User: The target is a DUF218 domain-containing protein from Candidatus Uhrbacteria bacterium: MNSRRIEAVTVMFCGPHDNDGMVSFRRVDHAITVANRESSPLLLAGDARRGYDLVLFRIRAIEGGVRDVQNLYHPKANTLSDAGSLARQLLTPRFQQVVEILLVTDSWHMARASCMLAGELARICQGRTFTLVSKDVTIGPTPPEHVLDGELRGKEDYLRGAYGQRAVVQPFGKPSAGRV

The starting nanobody is: EVQLVESGGGLVQAGDSLRLSCTASGRLSDRYFVAWFRQAPGKEREFVSVISWDRGIPDYADSVRGRFSISADSAKNTVYLQMNSLKPEDTAVYYCAVGDRSRSYYGLFNLKKWHWGQGTQVTVSS

In silico complex, binder last:
Amino acid sequence: MNSRRIEAVTVMFCGPHDNDGMVSFRRVDHAITVANRESSPLLLAGDARRGYDLVLFRIRAIEGGVRDVQNLYHPKANTLSDAGSLARQLLTPRFQQVVEILLVTDSWHMARASCMLAGELARICQGRTFTLVSKDVTIGPTPPEHVLDGELRGKEDYLRGAYGQRAVVQPFGKPSAGRV
Amino acid sequence: EVQLVESGGGLVQAGDSLRLSCTASGRLSDRYFVAWFRQAPGKEREFVSVISWDRGIPDYADSVRGRFSISADSAKNTVYLQMNSLKPEDTAVYYCAVGDRSRSYYGLFNLKKWHWGQGTQVTVSS
Repeated sequence: MNSRRIEAVTVMFCGPHDNDGMVSFRRVDHAITVANRESSPLLLAGDARRGYDLVLFRIRAIEGGVRDVQNLYHPKANTLSDAGSLARQLLTPRFQQVVEILLVTDSWHMARASCMLAGELARICQGRTFTLVSKDVTIGPTPPEHVLDGELRGKEDYLRGAYGQRAVVQPFGKPSAGRV
Repeated sequence: EVQLVESGGGLVQAGDSLRLSCTASGRLSDRYFVAWFRQAPGKEREFVSVISWDRGIPDYADSVRGRFSISADSAKNTVYLQMNSLKPEDTAVYYCAVGDRSRSYYGLFNLKKWHWGQGTQVTVSS
């Protein structure tokens, strides 16, 4: 297989570390399985806490047999920055022929993550078409209600264009900062 | 139980190099990560570099990538941090620590479960 023609990538959006990292490493293990099965590069986009979480995930991926692992680091990562980091990476020469993106994240997060990724791809990679394939992680307990509420609010904020040239509107008092 | 002793710290000028050593008192498990962290006065302890003990796979914080290099000498139970092109911002107490990945990595996010050395001071003057 010629590694120079990269037509697919696997990307993991890392998510929170609520259970001493157990859920996070199960997510990484799923991403490793997907990347190995597809013989694709693995891109790790992270909600990294002290900057080392993505490093540990990258090392585990290499030990799990993934030959091509790249971190998509952002100093204050969230789902929006993860999607943007991937989209910008796809503009580089290595990835100009990519047409398929295998997105790994938790099933409860997939609706928001895929929505935001599709939106950021359309915004940043204008003129390119991608097949976005969901590779849900279904392991672990249902997250608390406030996490699920945050998923709905985050998706709504993104669809409203929360990139924030939001005028401050005052019909019920001051809106929040106008940015997500 | 493992005990870690850092050495090699000191006072240097910006642009200089230093090499830190972290020597373990007992045999390190193949399942350990060995890492360097640093803490400047009034700041949170921050990650610098890590190496897997069995395979020697290194990684680095972005702030030091390209300037610092981590390596291991298993025969001497020692991990080194080569610090080149030092800046005043690198001034900190540098700590060696080991994390146990024996159950896949699950305990590694809880730094309180890591085993820590006493630290060695690095001061970089302008």

Where do they meet?

Model: Mainly along the target's helical stretch from Tyr52 to Glu63, with Phe25 and the loop around Asp20 alongside. Numbering is sequential along each chain, not an antibody scheme. All structures and binding outcomes here are computed, not measured. Each round is compared with the template, the best design so far.

User: What does leucine in place of Phe33, in CDR1, do?

Model: The design is predicted to bind much more tightly and becomes the template. The ring rested on the target's Leu56 and Ile59, which leucine only grazes. Less bulk may let the binder settle, as its Arg31 gains a salt bridge to the target's Glu63.

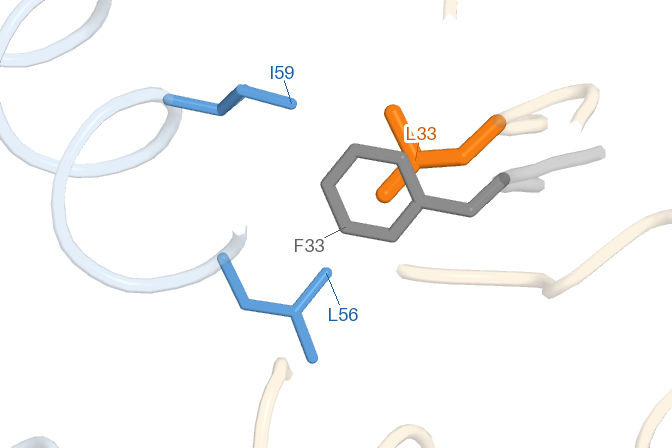
Leucine replacing Phe33 near Leu56 and Ile59, with old side chains gray, new ones orange and target residues blue. Each close-up shows one of several predicted models, with close polar atoms joined by dashes; a bond that most other predictions lack is treated as absent in the text.

User: And lysine for Tyr106 with tryptophan for Leu108, in CDR3?

Model: That pair is predicted to bind much more weakly. Lysine gives up tyrosine's packing against the target's Met22 and Phe25. Tryptophan reaches Phe25 but loses a backbone hydrogen bond to the target's Tyr52. Either could be responsible.

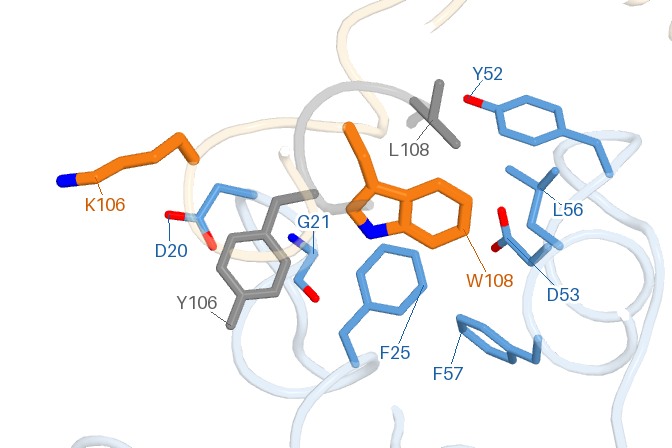
Lys106 and Trp108 near the target's Asp20, Phe25 and Leu56.

User: Threonine in place of Asp59, in CDR2?

Model: Predicted binding is much weaker. A salt bridge to the target's Arg58 becomes a hydrogen bond, suggesting that the negative charge matters in this template.

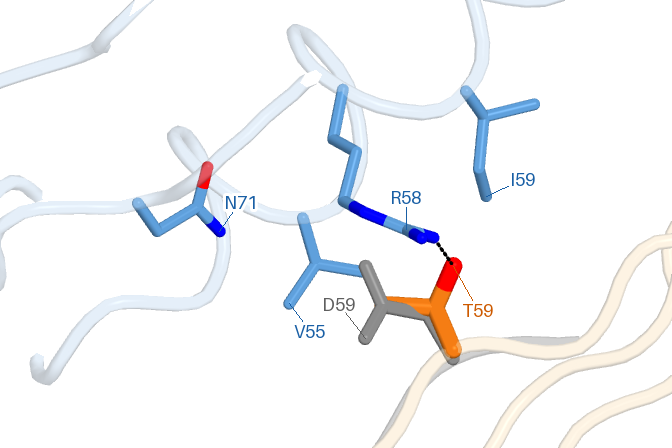
Threonine replacing Asp59 beside the target's Val55 and Arg58.

User: What about phenylalanine in place of both Tyr105 and Leu111?

Model: This is predicted to bind more weakly. Phe105 keeps the target's Phe25 and Arg60 and adds Ile59, but has no hydroxyl to bond with Glu63. Phe111 meets the target's Tyr52, as leucine did. Their effects cannot be separated.

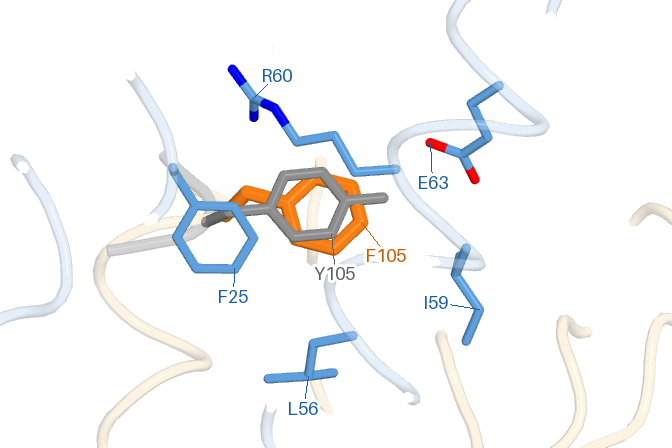
Phenylalanine replacing Tyr105 near the target's Phe25, Arg60 and Glu63.

User: Phenylalanine for Tyr105, aspartate for Leu108, histidine for Phe109 and tryptophan for Leu111?

Model: The variant is predicted to bind far more weakly, and cannot be placed reliably. Leu108 and Phe109 covered a hydrophobic patch including the target's Leu56 and Phe57, which polar replacements may suit poorly.

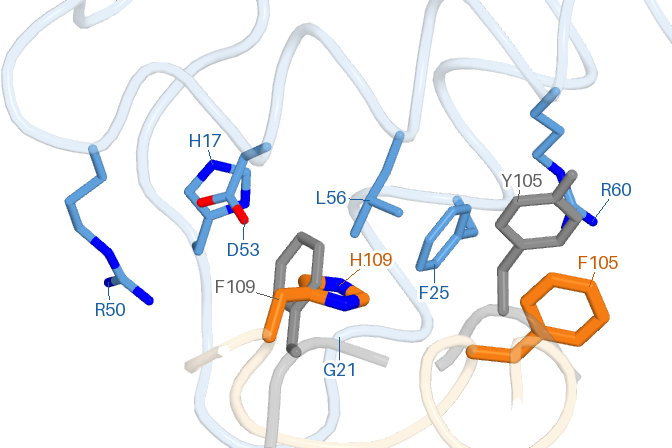
His109 and Phe105 with the target's Phe25, Asp53 and Leu56.

User: Glycine for Arg31 and Phe109, aspartate for Leu33 and lysine for Arg101?

Model: Binding is predicted to be much weaker, with no dependable docking position. The glycines remove a salt-bridge partner of the target's Glu63 and the ring against its Phe25 and Phe57, while aspartate brings charge near hydrophobic residues. Any of these could contribute.

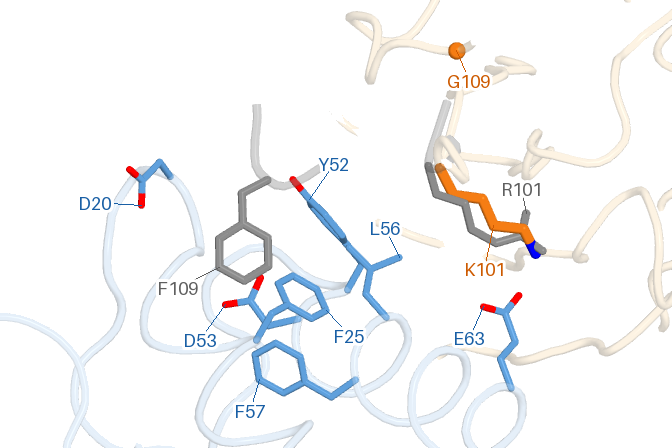
Gly109 and Lys101, laid onto the template's pose, with the target's Phe25, Phe57 and Glu63.

User: Asparagine in place of Arg31, with tryptophan in place of Phe109?

Model: Together they are predicted to bind more weakly. Asparagine loses the salt bridge to the target's Glu63. Tryptophan retains the target's Phe25 and Phe57 and adds His17, but leaves Ser24 and Leu56. Lost charge or added bulk might explain it.

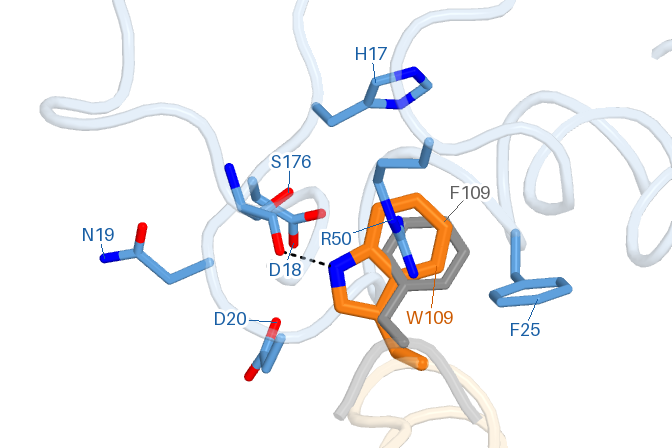
Tryptophan replacing Phe109 near the target's His17, Asp20 and Phe25.

User: Tryptophan for Tyr105 and leucine for Phe109?

Model: This pair is predicted to bind more tightly, and both mutations enter the template. Trp105 gives up the hydrogen bond to the target's Glu63 but spreads across Phe25, Leu56, Ile59 and Arg60. Leu109 still meets Phe25, Asp53 and Phe57, and the binder's Gly107 gains a backbone-to-backbone hydrogen bond with the target's Asp20. The pair may fit this hydrophobic surface better.

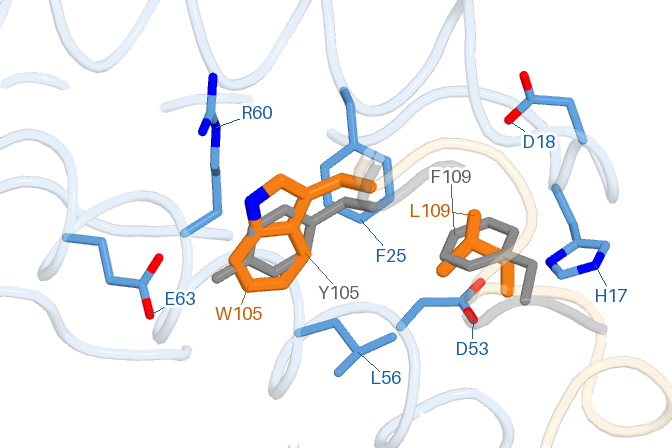
Leu109 and Trp105 near the target's Phe25, Leu56 and Arg60.

User: Serine for Tyr32, threonine for Pro58, tyrosine for Arg101 and valine for Leu108?

Model: The result is predicted to bind more tightly, so all four carry forward. Tyr101 trades a salt bridge with the target's Glu63 for packing against Leu56 and Ile59. Val108 nestles against Phe25 and Leu56, where leucine had become loose. Thr58 loses a backbone hydrogen bond to the target's Arg58, and position 32 has no lasting contact either way. Better hydrophobic coverage is plausible, though no mutation is tested alone.

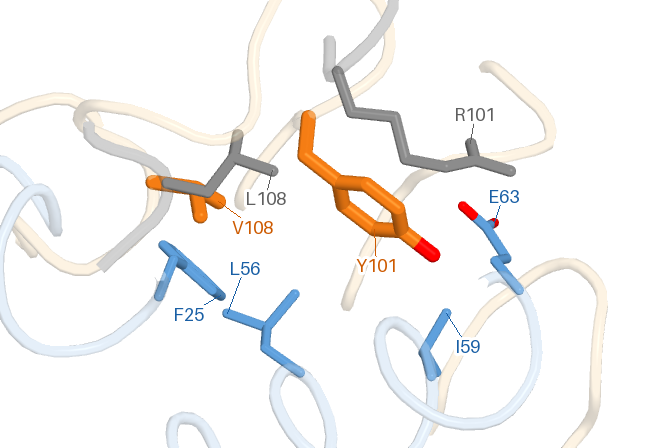
Val108 and Tyr101 with the target's Phe25, Leu56 and Ile59.

User: Phenylalanine for Tyr101, isoleucine for Trp105, threonine for Gly107 and glutamine for Asn110?

Model: These are predicted to bind much more weakly. Phe101 leaves the target's helix, Ile105 keeps only Phe25, Thr107 loses the backbone bond to Asp20, and Gln110 leaves Asn19. The cost may be spread across CDR3.

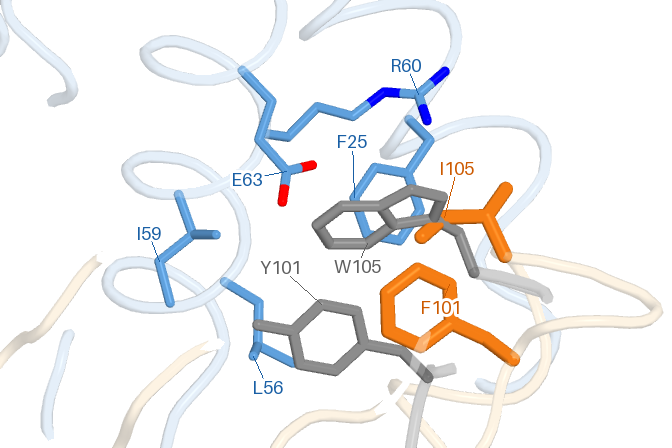
Ile105 and Phe101 with the target's Phe25, Leu56 and Ile59.

User: Leucine in place of Ser52, in CDR2, with phenylalanine in place of Tyr101?

Model: The design is predicted to bind more weakly. Serine only brushed the target's helix, whereas leucine presses against Ile59 and Glu63. The binder shifts, and Phe101 loses the target's Leu56 and Ile59. Crowding or the missing hydroxyl could be involved.

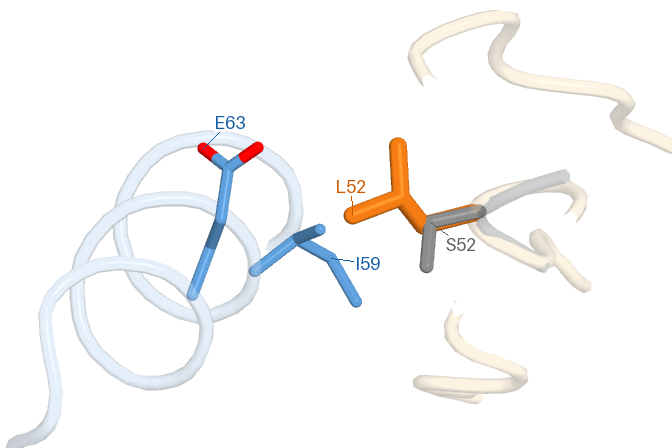
Leucine replacing Ser52 near the target's Ile59 and Glu63, with the old binder laid onto the new pose.

User: Tyrosine in place of Leu33?

Model: It is predicted to bind much more weakly. Leucine had settled against the target's Tyr52 and Leu56, while tyrosine meets Leu56 and Ile59, as the original phenylalanine did. The pose moves and Arg31 loses its salt bridge, suggesting that a ring is too bulky here.

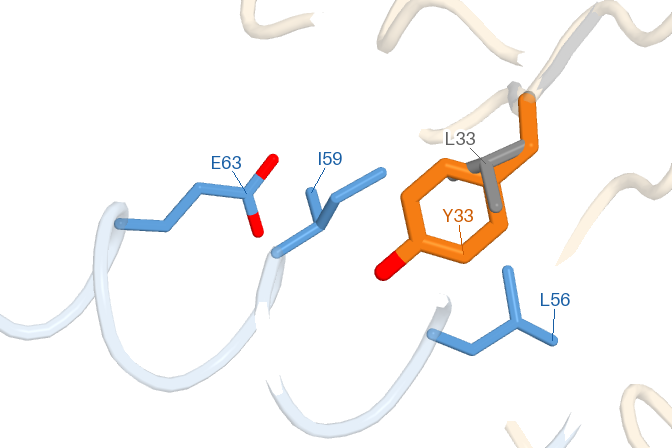
Tyrosine replacing Leu33 near the target's Leu56 and Ile59, with the old binder laid onto the new pose.

User: Phenylalanine in place of Asn110?

Model: Much weaker binding is predicted. Asparagine lay against the target's Asn19, but the ring only skims Leu56, and the binder repositions. That polar loop may prefer a compact, polar neighbour.

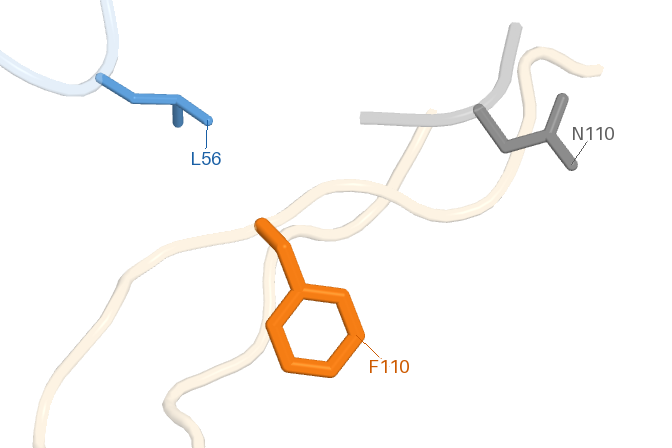
Phenylalanine replacing Asn110 near the target's Leu56, with the old binder laid onto the new pose.

User: Leucine in place of Tyr106?

Model: This is predicted to bind far more weakly. Tyrosine spanned the target's Asp20, Gly21 and Met22, whereas leucine keeps only Met22 in a shifted pose. The broad ring probably helps seat CDR3.

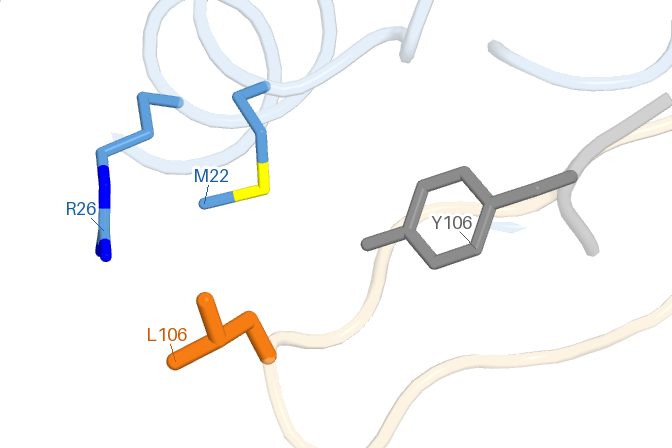
Leucine replacing Tyr106 near the target's Met22 and Arg26, with the old binder laid onto the new pose.

User: Methionine in place of Leu111?

Model: The variant is predicted to bind much more weakly. Both side chains touch the target's Tyr52, so that contact does not explain it. The pose does change, parting the binder's Leu33 and Val50 from Tyr52.

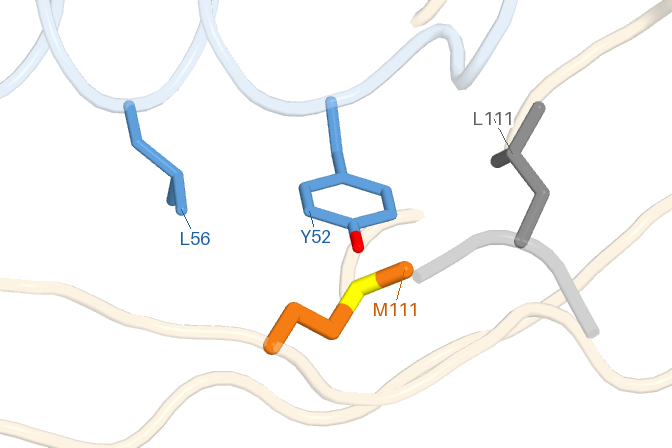
Methionine replacing Leu111 beside the target's Tyr52 and Leu56, with the old binder laid onto the new pose.

User: Lysine for Arg31, threonine for Gly107, glycine for Leu109 and valine for Asn110?

Model: The combination is predicted to bind much more weakly. Lysine preserves the salt bridge to the target's Glu63, but Thr107 loses the bond to Asp20, Gly109 abandons Phe25 and Phe57, and Val110 leaves Asn19. The binder shifts, perhaps because CDR3 loses its grip.

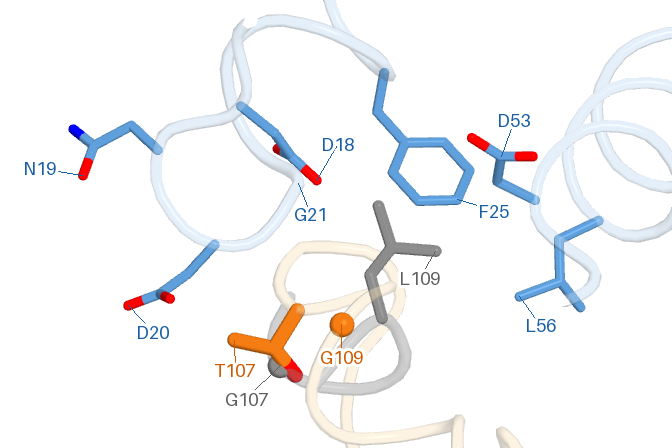
Gly109 and Thr107 near the target's Asp20, Phe25 and Asp53.

User: Which design is best overall?

Model: The template from round nine, with Ser32, Leu33, Thr58, Tyr101, Trp105, Val108 and Leu109. It has a confidently modelled interface and is predicted to bind much more tightly than the start.

Its sequence is: EVQLVESGGGLVQAGDSLRLSCTASGRLSDRSLVAWFRQAPGKEREFVSVISWDRGITDYADSVRGRFSISADSAKNTVYLQMNSLKPEDTAVYYCAVGDYSRSWYGVLNLKKWHWGQGTQVTVSS

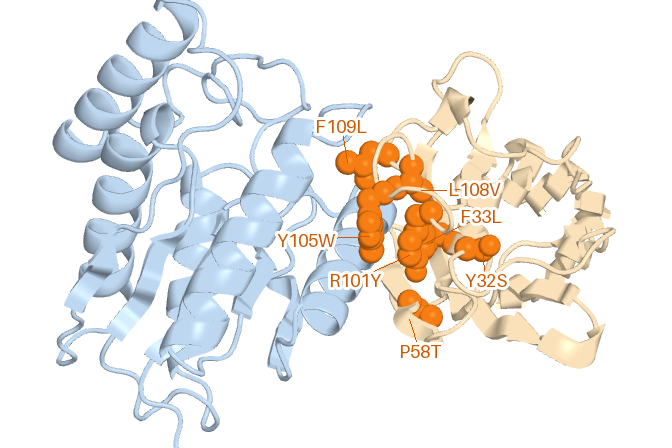
The final complex, target pale blue and binder pale orange, with side chains that differ from the start as orange spheres.

User: What does this target want from a binder?

Model: The predictions favor close hydrophobic coverage of its Phe25, Tyr52, Leu56, Phe57 and Ile59. On the binder, that means aromatic Tyr101 and Trp105 with aliphatic Leu33, Val108, Leu109 and Leu111, though several were only introduced in combination. Along the target's Asn19 to Met22, they favor the binder's broad Tyr106, Gly107 for its backbone bond, and polar Asn110.

At the edge, the binder's Arg31 pairs with the target's Glu63. Keeping the binder's Asp59 is also favored, although its early salt bridge is absent from the final model.

The predictions argue against rings at binder positions 33 and 110, leucine at 106 and methionine at 111. Less certainly, they disfavor glycine or polar side chains over the hydrophobic patch.